User: My target is human ENPP4 (UniProt Q9Y6X5), and my binder is a nanobody.

Target: LPPKLLLVSFDGFRADYLKNYEFPHLQNFIKEGVLVEHVKNVFITKTFPNHYSIVTGLYEESHGIVANSMYDAVTKKHFSDSNDKDPFWWNEAVPIWVTNQLQENRSSAAAMWPGTDVPIHDTISSYFMNYNSSVSFEERLNNITMWLNNSNPPVTFATLYWEEPDASGHKYGPEDKENMSRVLKKIDDLIGDLVQRLKMLGLWENLNVIITSDHGMTQCSQDRLINLDSCIDHSYYTLIDLSPVAAILPKINRTEVYNKLKNCSPHMNVYLKEDIPNRFYYQHNDRIQPIILVADEGWTIVLNESSQKLGDHGYDNSLPSMHPFLAAHGPAFHKGYKHSTINIVDIYPMMCHILGLKPHPNNGTFGHTKCLLVDQWCI

Starting design: EVQLVESGGGVVQPGRSLRLSCAASGFTFDDYAMHWVRQAPGKGLEWIGNIYHSGSTFYNPSLKSLVTISRDDSTNTLYLQMNSLRAEDTAIYYCARGYTVYLRSGDYQTKFDYWGKGTLVTVSS

The predicted pose of the binder on its target:
Amino acid sequence: LPPKLLLVSFDGFRADYLKNYEFPHLQNFIKEGVLVEHVKNVFITKTFPNHYSIVTGLYEESHGIVANSMYDAVTKKHFSDSNDKDPFWWNEAVPIWVTNQLQENRSSAAAMWPGTDVPIHDTISSYFMNYNSSVSFEERLNNITMWLNNSNPPVTFATLYWEEPDASGHKYGPEDKENMSRVLKKIDDLIGDLVQRLKMLGLWENLNVIITSDHGMTQCSQDRLINLDSCIDHSYYTLIDLSPVAAILPKINRTEVYNKLKNCSPHMNVYLKEDIPNRFYYQHNDRIQPIILVADEGWTIVLNESSQKLGDHGYDNSLPSMHPFLAAHGPAFHKGYKHSTINIVDIYPMMCHILGLKPHPNNGTFGHTKCLLVDQWCI
Amino acid sequence: EVQLVESGGGVVQPGRSLRLSCAASGFTFDDYAMHWVRQAPGKGLEWIGNIYHSGSTFYNPSLKSLVTISRDDSTNTLYLQMNSLRAEDTAIYYCARGYTVYLRSGDYQTKFDYWGKGTLVTVSS
């Protein structure tokens, strides 16, 4: 029988929430499975890039989803959360659900994972939901479990996406202990519901489940604003993305735009594309704009009359506040094992191994995750 | 039924101070960010600022030195303190209940689902 895998993401689940809040259900899941305490995600530490990095094993420059807002100068196309359906954006890589769907006697299912409602290389999962944030976690879970249990050919790879705690992290900020505790308790209850549903349907013992996230969250403040309109007239550039990594397409000479920006704030780094630090792996794609601005942690790049955030993400991927966690349970995984750190791109080759799929060329290192797996020698 | 009722408006001389109140009912007040918005005669709406349930405040930069927003969760009341009033501060002042729609992209929109009827403040000698 082919192995089965359910990949679950709770958006914006900062790794240290596990240490700072109570998660009886998630803690039981971890106790009988594995935990990776920190997952080093890709820069930019945003939702679309990191969800696609999980399922492709590629850095953003290689998979082409380089931000949540993108512009392609050749085709004049724009990408955003409300304009994400053109396969053009997604076709620079092959996500694992496409590879899985193309296997004989297997299918894939998806409940809201970014990109799963787009045909990529002319392939879409047999079972999927069009993205709609109003659909409850319970309805998403009902669809996924129905498809895992009742499909022919069988669903062997499934994804499930939930918008919290990201939405609440933006709303309250991670330092609001009272409200974040309430939000995180609800998420733990949802994890409990997930596990109980899988047990009641007879799926639990033979299904591998990964619970992870794309990034963390840091506190913002009205005292930590960088007003871009104070430094440069908006007529000199096209703004592709704003904060905390601004993507600047100059309308005049690039060096002139750079010079106007370079001294704008001591709390912001200004990079010409070729000067972006190599450790970001964020340079070799035409969708990366000629100038990027990278705010220091907790600083917000704003325009005149811009509204404020209480929490945000997208900062340098070396920051612990930007890191999510990974937990996993199932027949492929050890029980009661804790691992300190992996790279987010390492998840893809591990999933391919679990599913018996040949991975496409990628940036992940299977050796980084092999200690999580029962069928591997951990030396 | 959600209700927001502003009070404390009236005629005031330039340079003086005024405190507006907004009484909230019909919802769990301490779960929501509350906002003040004003509309001067013949002008569009101007956001003044907000206060989150945590007590954190954010202000329109052009008004930051002139206003203070506070809340009393025990009486379900929102306050706007305005100082050194000028003729251009003449407006209808609204309180509004806000919520933020967070997009997967990391962008967000603040929406106002309930508004008070407003209280008129006239700054004139």

How does the nanobody sit on the target?

Model: It has no reliable placement. Every structure and binding effect here comes from computer prediction rather than measurement. Numbering runs sequentially along each chain, not by an antibody scheme, and residues are the binder's unless assigned to the target.

User: The first design puts glutamate in place of His53 in CDR2, with phenylalanine for Leu103 and glutamate for Asp107 in CDR3. I need a binder at least as good as the start. Does it clear that bar?

Model: Yes, it is predicted to surpass it, and becomes the baseline for further mutations. The pose remains uncertain, so no contact explains the gain.

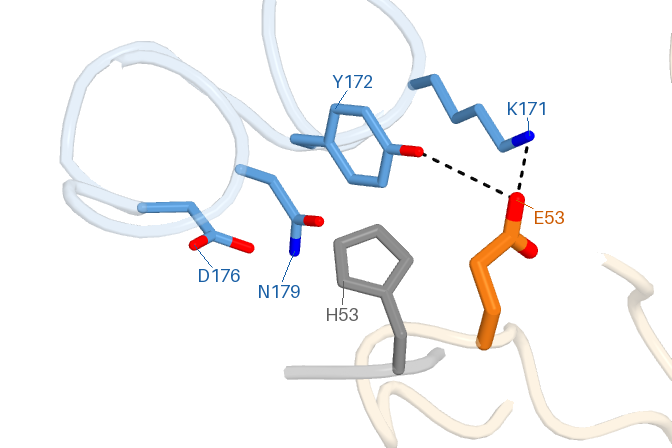
Glutamate in place of His53, with target Lys171, Tyr172, Asp176 and Asn179; close-ups show old side chains gray, new ones orange and target residues blue. These views use one predicted model apiece and draw its polar contacts as dashes; only those that persist from model to model count as bonds in the text.

User: Next, glutamine replaces both Tyr59 in CDR2 and Tyr102 in CDR3, histidine replaces Phe103, and methionine replaces Arg104. True or false: predicted binding is less tight than the baseline's.

Model: True, it is predicted to bind less tightly, so the baseline stays. With neither design settling into a dependable pose, the cause is unclear.

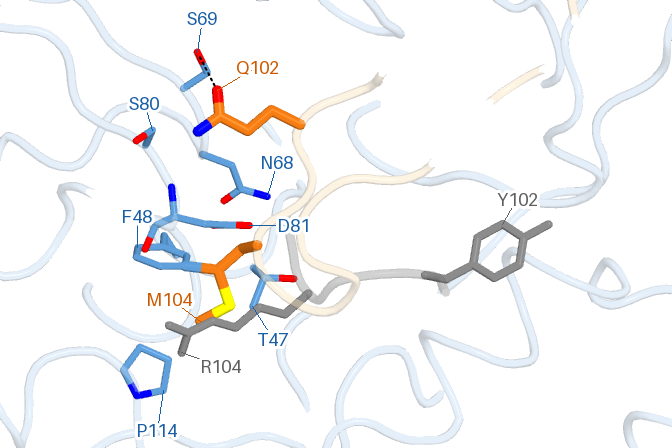
Methionine in place of Arg104 and glutamine in place of Tyr102, with target residues including Phe48, Asn68 and Asp81.

User: Take aspartate in place of Ser56 and lysine for Thr57 in CDR2, plus glutamate for Tyr99, tryptophan for Tyr102 and leucine for Phe103 in CDR3. Assess whether this damages binding.

Model: It doesn't; predicted binding improves greatly, making this the baseline. A defined pose emerges, with Trp102 against target Ala167, His170, Lys171 and Lys309. Asp56 rests on target Leu310, Leu103 grazes target Asp81 and Asp166, and Lys57 and Glu99 make no lasting contact. Tryptophan's broad ring plausibly suits the hydrocarbon stems of those lysines, though no single mutation can take the credit.

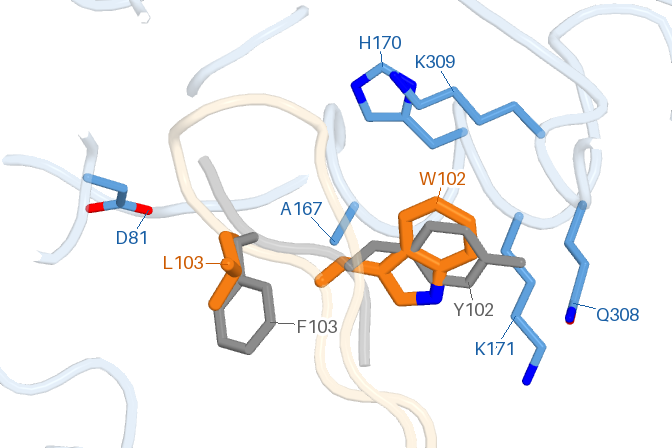
Tryptophan in place of Tyr102 and leucine in place of Phe103, with target residues including Asp81, His170, Lys171 and Lys309.

User: With serine in place of Asp56 and histidine in place of Thr100 in CDR3, would the binder hold on more firmly?

Model: Asp56 leans on target Leu310, while Thr100 has no regular partner. The modelled hold is less firm, so both stay. Ser56 only brushes target Leu310, and His100 target Gln308. Framework Trp47 gains contact with that glutamine, but Tyr108 loses its hydrogen bond to the glutamine's backbone, which may explain the decline.

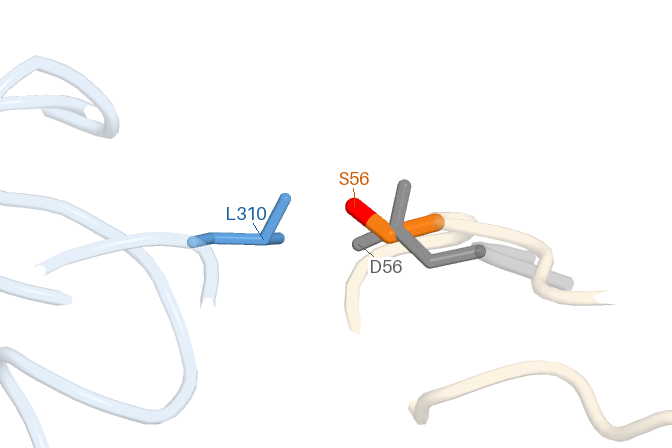
Serine in place of Asp56, with target Leu310.

User: Statement: serine in place of Asp56, with lysine in place of Leu103, would impair recognition. True?

Model: Asp56 meets target Leu310, and Leu103 skims target Asp81 and Asp166. Not true; predicted recognition stays steady, and the baseline stands. Both replacements touch those same partners only lightly. Lysine forms no salt bridge with the aspartates, perhaps explaining why its charge brings no evident benefit.

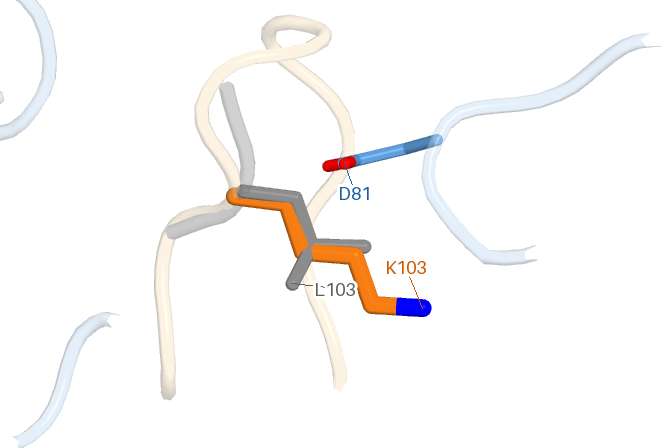
Lysine in place of Leu103, with target Asp81.

User: Describe the change in predicted affinity from tyrosine in place of Val101 in CDR3.

Model: Val101 has no consistent target contact. Predicted affinity holds steady, and valine stays. The larger ring finds no partner either, and framework Pro61 loses contact with target Ser306 at little apparent cost.

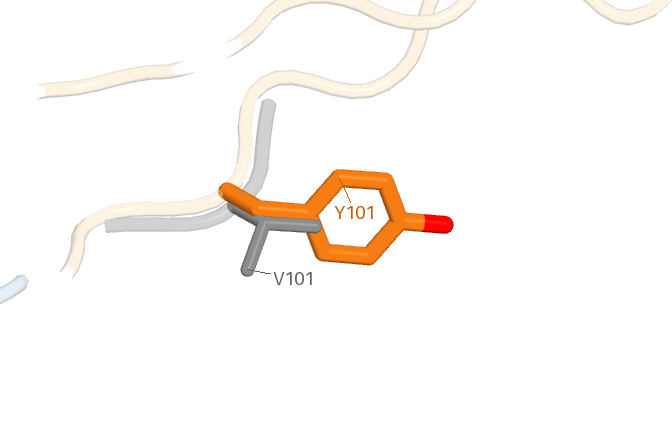
Tyrosine in place of Val101, with no target residue close enough to draw.

User: Consider serine in place of Asp56 and glycine in place of Lys111 in CDR3. Is that at least as good as the baseline?

Model: Asp56 lies against target Leu310; Lys111 has no stable target contact. No, the prediction falls far short, and the design is dropped. Ser56 keeps only a faint touch, and Tyr52 loses its packing against target Lys171. Since Ser56 is tolerated alongside Lys103, suspicion falls on glycine, whose flexibility could unsettle CDR3.

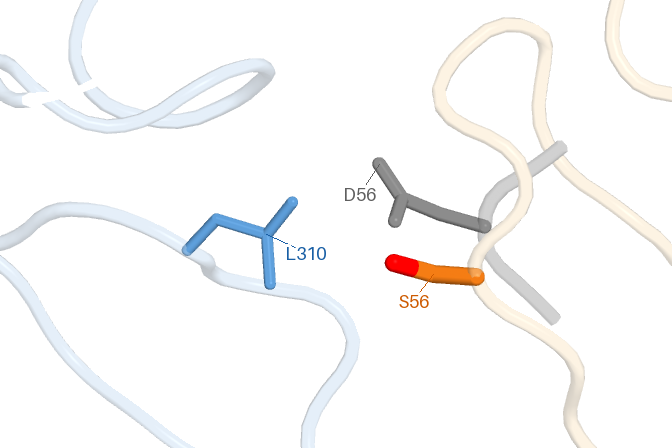
Serine in place of Asp56, with target Leu310.

User: Now threonine replaces both Ala33 in CDR1 and Ser105 in CDR3, and isoleucine replaces Thr110. True or false: modelled binding is less tight.

Model: Of these, only Ser105 engages the target, packing against its Asn68 and Asp81 and making backbone hydrogen bonds to both. False; modelled binding is roughly equal, and nothing carries forward. Thr105 adds target Phe48 but loses the bond to target Asp81, as does Arg104's backbone. Thr33 grazes target Lys171, and Ile110 target Gln308. Contacts also shift around Trp47, Tyr52 and Pro61, so gains and losses may cancel.

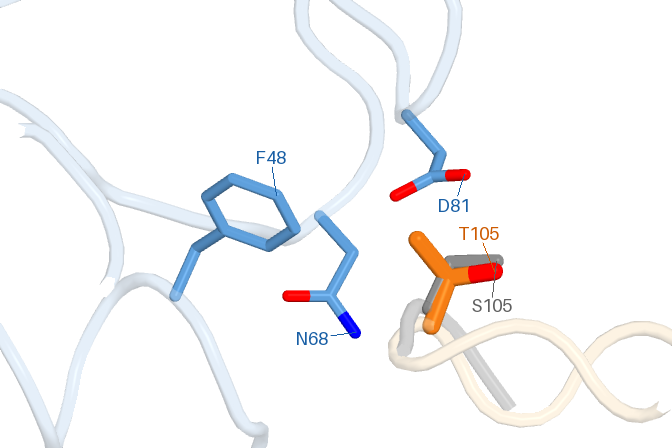
Threonine in place of Ser105, with target Phe48, Asn68 and Asp81.

User: Assess whether threonine in place of Ser54 in CDR2, serine for Asp56 and threonine for Val101 damage binding.

Model: Only Asp56 has a steady partner, target Leu310. They don't; computed binding improves, and all three enter the baseline. Thr54 settles against target Tyr172, Ser56 just reaches target Leu310, and Thr101 stays unengaged. Threonine's extra methyl group meeting an aromatic ring is a plausible cause, though it is not isolated.

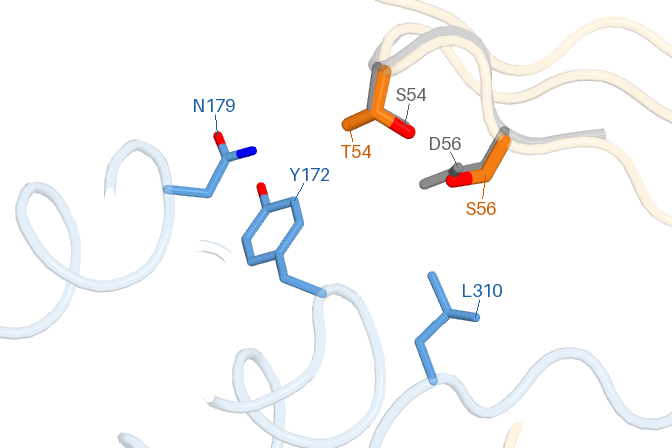
Threonine in place of Ser54 and serine in place of Asp56, with target Tyr172, Asn179 and Leu310.

User: Would arginine in place of Glu107 and glutamate in place of Lys111 give a firmer hold?

Model: Glu107 forms a salt bridge with target Lys309, while Lys111 lacks a target partner. No, the predicted hold is about as firm as before, so the baseline remains. Neither new residue engages, and Arg104 loses hydrogen bonds and packing with target Asp81. The contacts don't explain why these losses are tolerated.

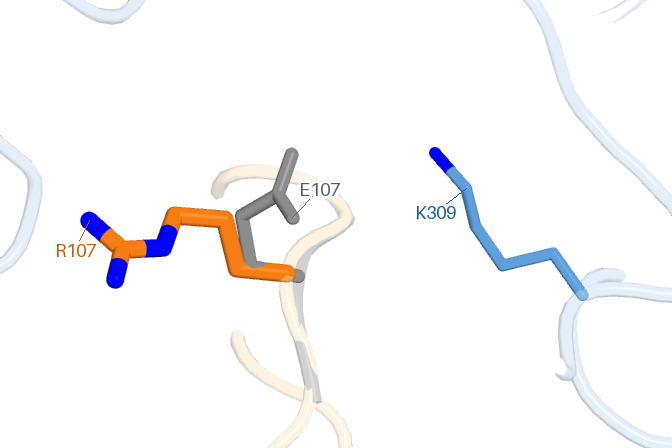
Arginine in place of Glu107, with target Lys309.

User: Statement: valine in place of Thr101, with glutamate in place of Lys111, would impair recognition. True?

Model: Neither existing residue touches the target consistently. Not true; computed recognition stays steady, and the baseline is kept. The replacements also find no partners. Glu107's salt bridge to target Lys309 disappears, suggesting that it is dispensable.

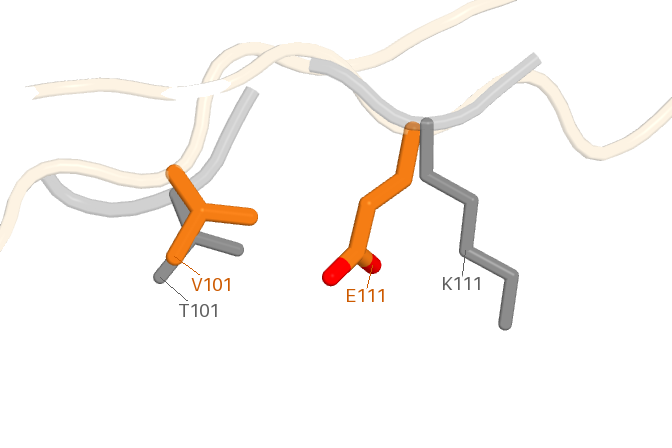
Valine in place of Thr101 and glutamate in place of Lys111, with no target residue near enough to show.

User: How does predicted affinity change with serine in place of Thr54, arginine for Lys57 and valine for Thr101?

Model: Thr54 rests on target Tyr172; the others make no steady contact. Predicted affinity falls, and the mutations are discarded. Ser54 merely skims target Tyr172 and Asn179, while Arg57 and Val101 stay unengaged. Although Arg104 gains contact with target Tyr161, losing threonine's methyl packing may matter more.

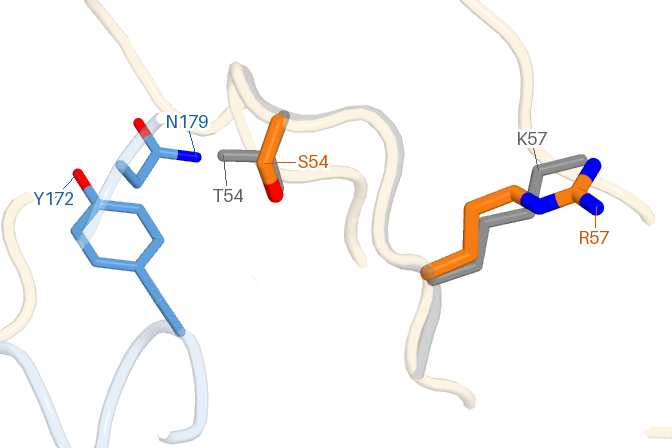
Serine in place of Thr54 and arginine in place of Lys57, with target Tyr172 and Asn179.

User: I need at least the baseline's performance. Does arginine in place of Glu107, alone, clear that bar?

Model: Glu107 pairs with target Lys309. No, the prediction falls slightly short, so glutamate stays. Arg107 forms a salt bridge with target Asp81 instead. Leu103 and Ser105 gain contacts with that aspartate, while Arg104 loses packing and hydrogen bonds there and picks up target Tyr161. The arginines may compete for the same acidic patch.

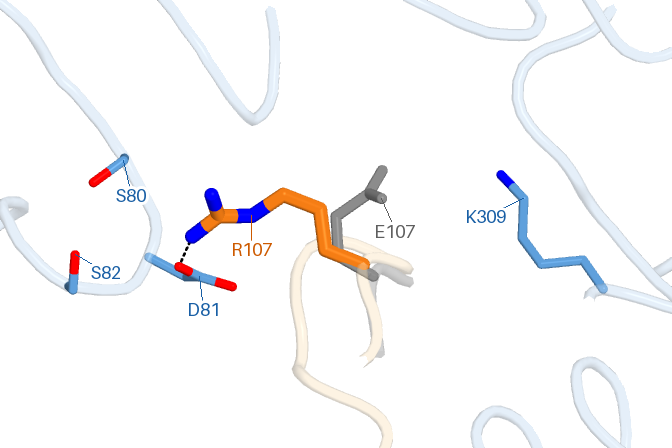
Arginine in place of Glu107, with target Ser80, Asp81, Ser82 and Lys309.

User: True or false: serine in place of Tyr52 in CDR2 loosens predicted binding.

Model: Tyr52 lies against target Lys171 and hydrogen-bonds to target Gln308. False; predicted binding is roughly equal, and the baseline keeps tyrosine. Ser52 has no lasting contact, but Trp102 gains packing with target Gln308 and Ser105 a hydrogen bond to target Asp81, possibly compensating.

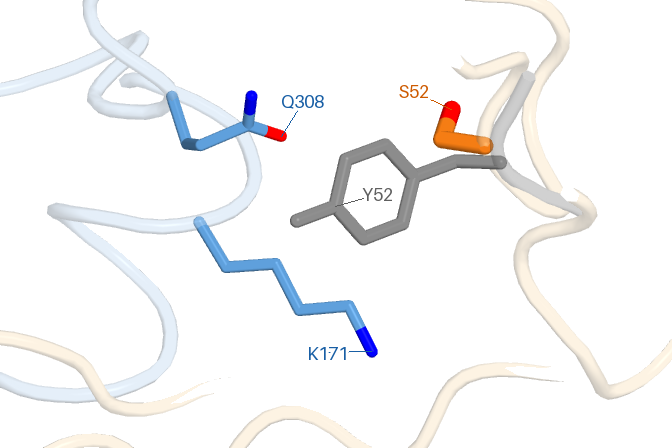
Serine in place of Tyr52, with target Lys171 and Gln308.

User: Assess whether isoleucine in place of Thr110, by itself, damages binding.

Model: Thr110 has no regular target partner. It doesn't; modelled binding improves, giving a new baseline. Ile110 and Trp102 both now press against target Gln308. The larger nonpolar side chain probably covers the glutamine's carbon stem better. In the earlier design with Thr33 and Thr105, it only grazes that residue with no net gain, so the benefit seems to depend on context.

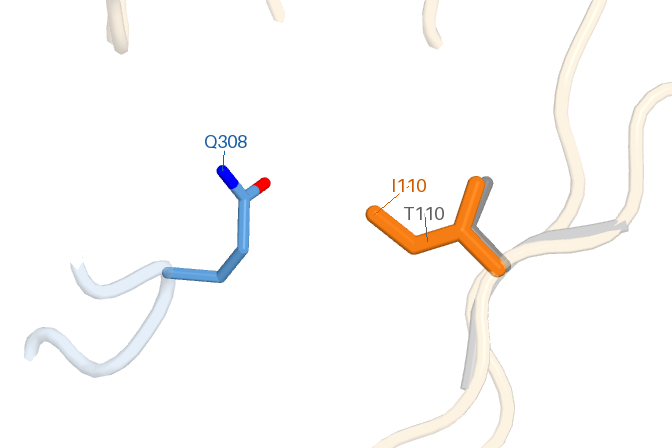
Isoleucine in place of Thr110, with target Gln308.

User: Would the binder hold more firmly with serine in place of Thr54, tyrosine for Thr101 and threonine for Ile110?

Model: Thr54 contacts target Tyr172 and Ile110 target Gln308, while Thr101 is unengaged. No, it is expected to hold less firmly, and the baseline stands. Ser54 only brushes target Asn179, and Tyr101 and Thr110 find no partners. Trp47 also parts from target Ser306, and Trp102 from target Gln308. Lost packing at positions 54 and 110 is the likely cost.

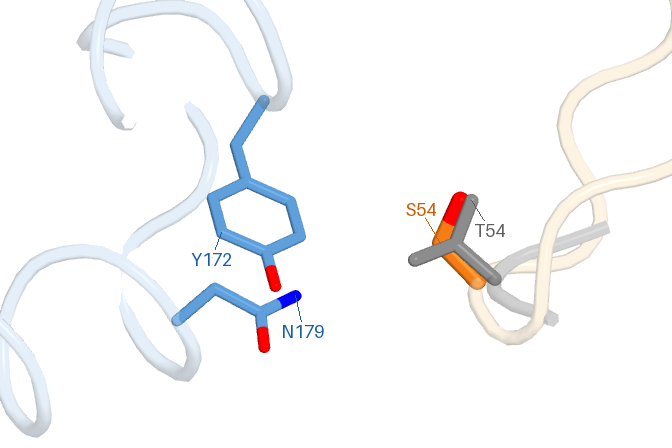
Serine in place of Thr54, with target Tyr172 and Asn179.

User: Statement: threonine in place of Ala33, valine for Thr100 and glutamate for Lys111 would impair recognition. True?

Model: None of the three has a steady target contact. True, predicted recognition is slightly impaired, so the baseline stays. The replacements make none either, leaving the dip unexplained.

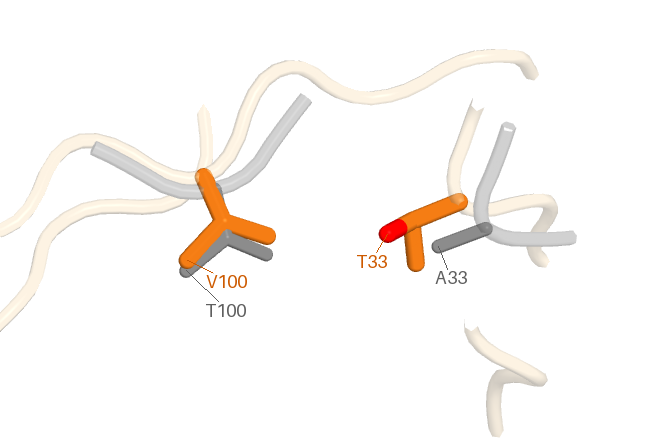
Valine in place of Thr100 and threonine in place of Ala33, with no target residue close enough to draw.

User: Which design is best overall?

Model: The one that adds Ile110 alone, which has a confidently modelled interface and is predicted to bind far better than the start. It differs from the start by Glu53, Thr54, Lys57, Glu99, Thr101, Trp102, Glu107 and Ile110.

Final design: EVQLVESGGGVVQPGRSLRLSCAASGFTFDDYAMHWVRQAPGKGLEWIGNIYETGSKFYNPSLKSLVTISRDDSTNTLYLQMNSLRAEDTAIYYCARGETTWLRSGEYQIKFDYWGKGTLVTVSS

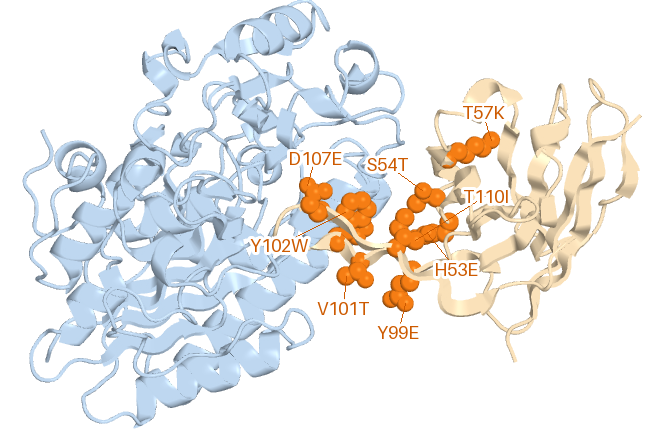
The whole final complex, with the target pale blue, the binder pale orange and side chains that differ from the start as orange spheres.

User: What does this target want from a binder?

Model: The predictions favor an interface carried by CDR3 and CDR2. In CDR3, that means a broad aromatic at 102 against target Ala167, His170, Lys171, Gln308 and Lys309, and a branched nonpolar residue at 110 on target Gln308, the only gain traced to a single mutation. Arg104 supplies positive charge for target Asp81 and Asp84, and small, polar Ser105 hydrogen-bonds to target Asn68 and Asp81. Gly106's backbone and Glu107's negative charge meet target Lys309, while Tyr108 bonds to the backbone of target Gln308.

In CDR2, the favored design pairs acidic Glu53 with target Lys171 and sets Thr54 against target Tyr172. Asn50 and Tyr52 hydrogen-bond to target Gln308, and aromatic Phe58 covers target Gln222, Ser307, Gln308 and Leu310. Framework Trp47 and Pro61 add packing around target Ser306.

Positions 52 and 101 appear tolerant. The predictions lean slightly against arginine at 107 and, on evidence from combined mutations, against serine at 54, histidine at 100 and especially glycine at 111.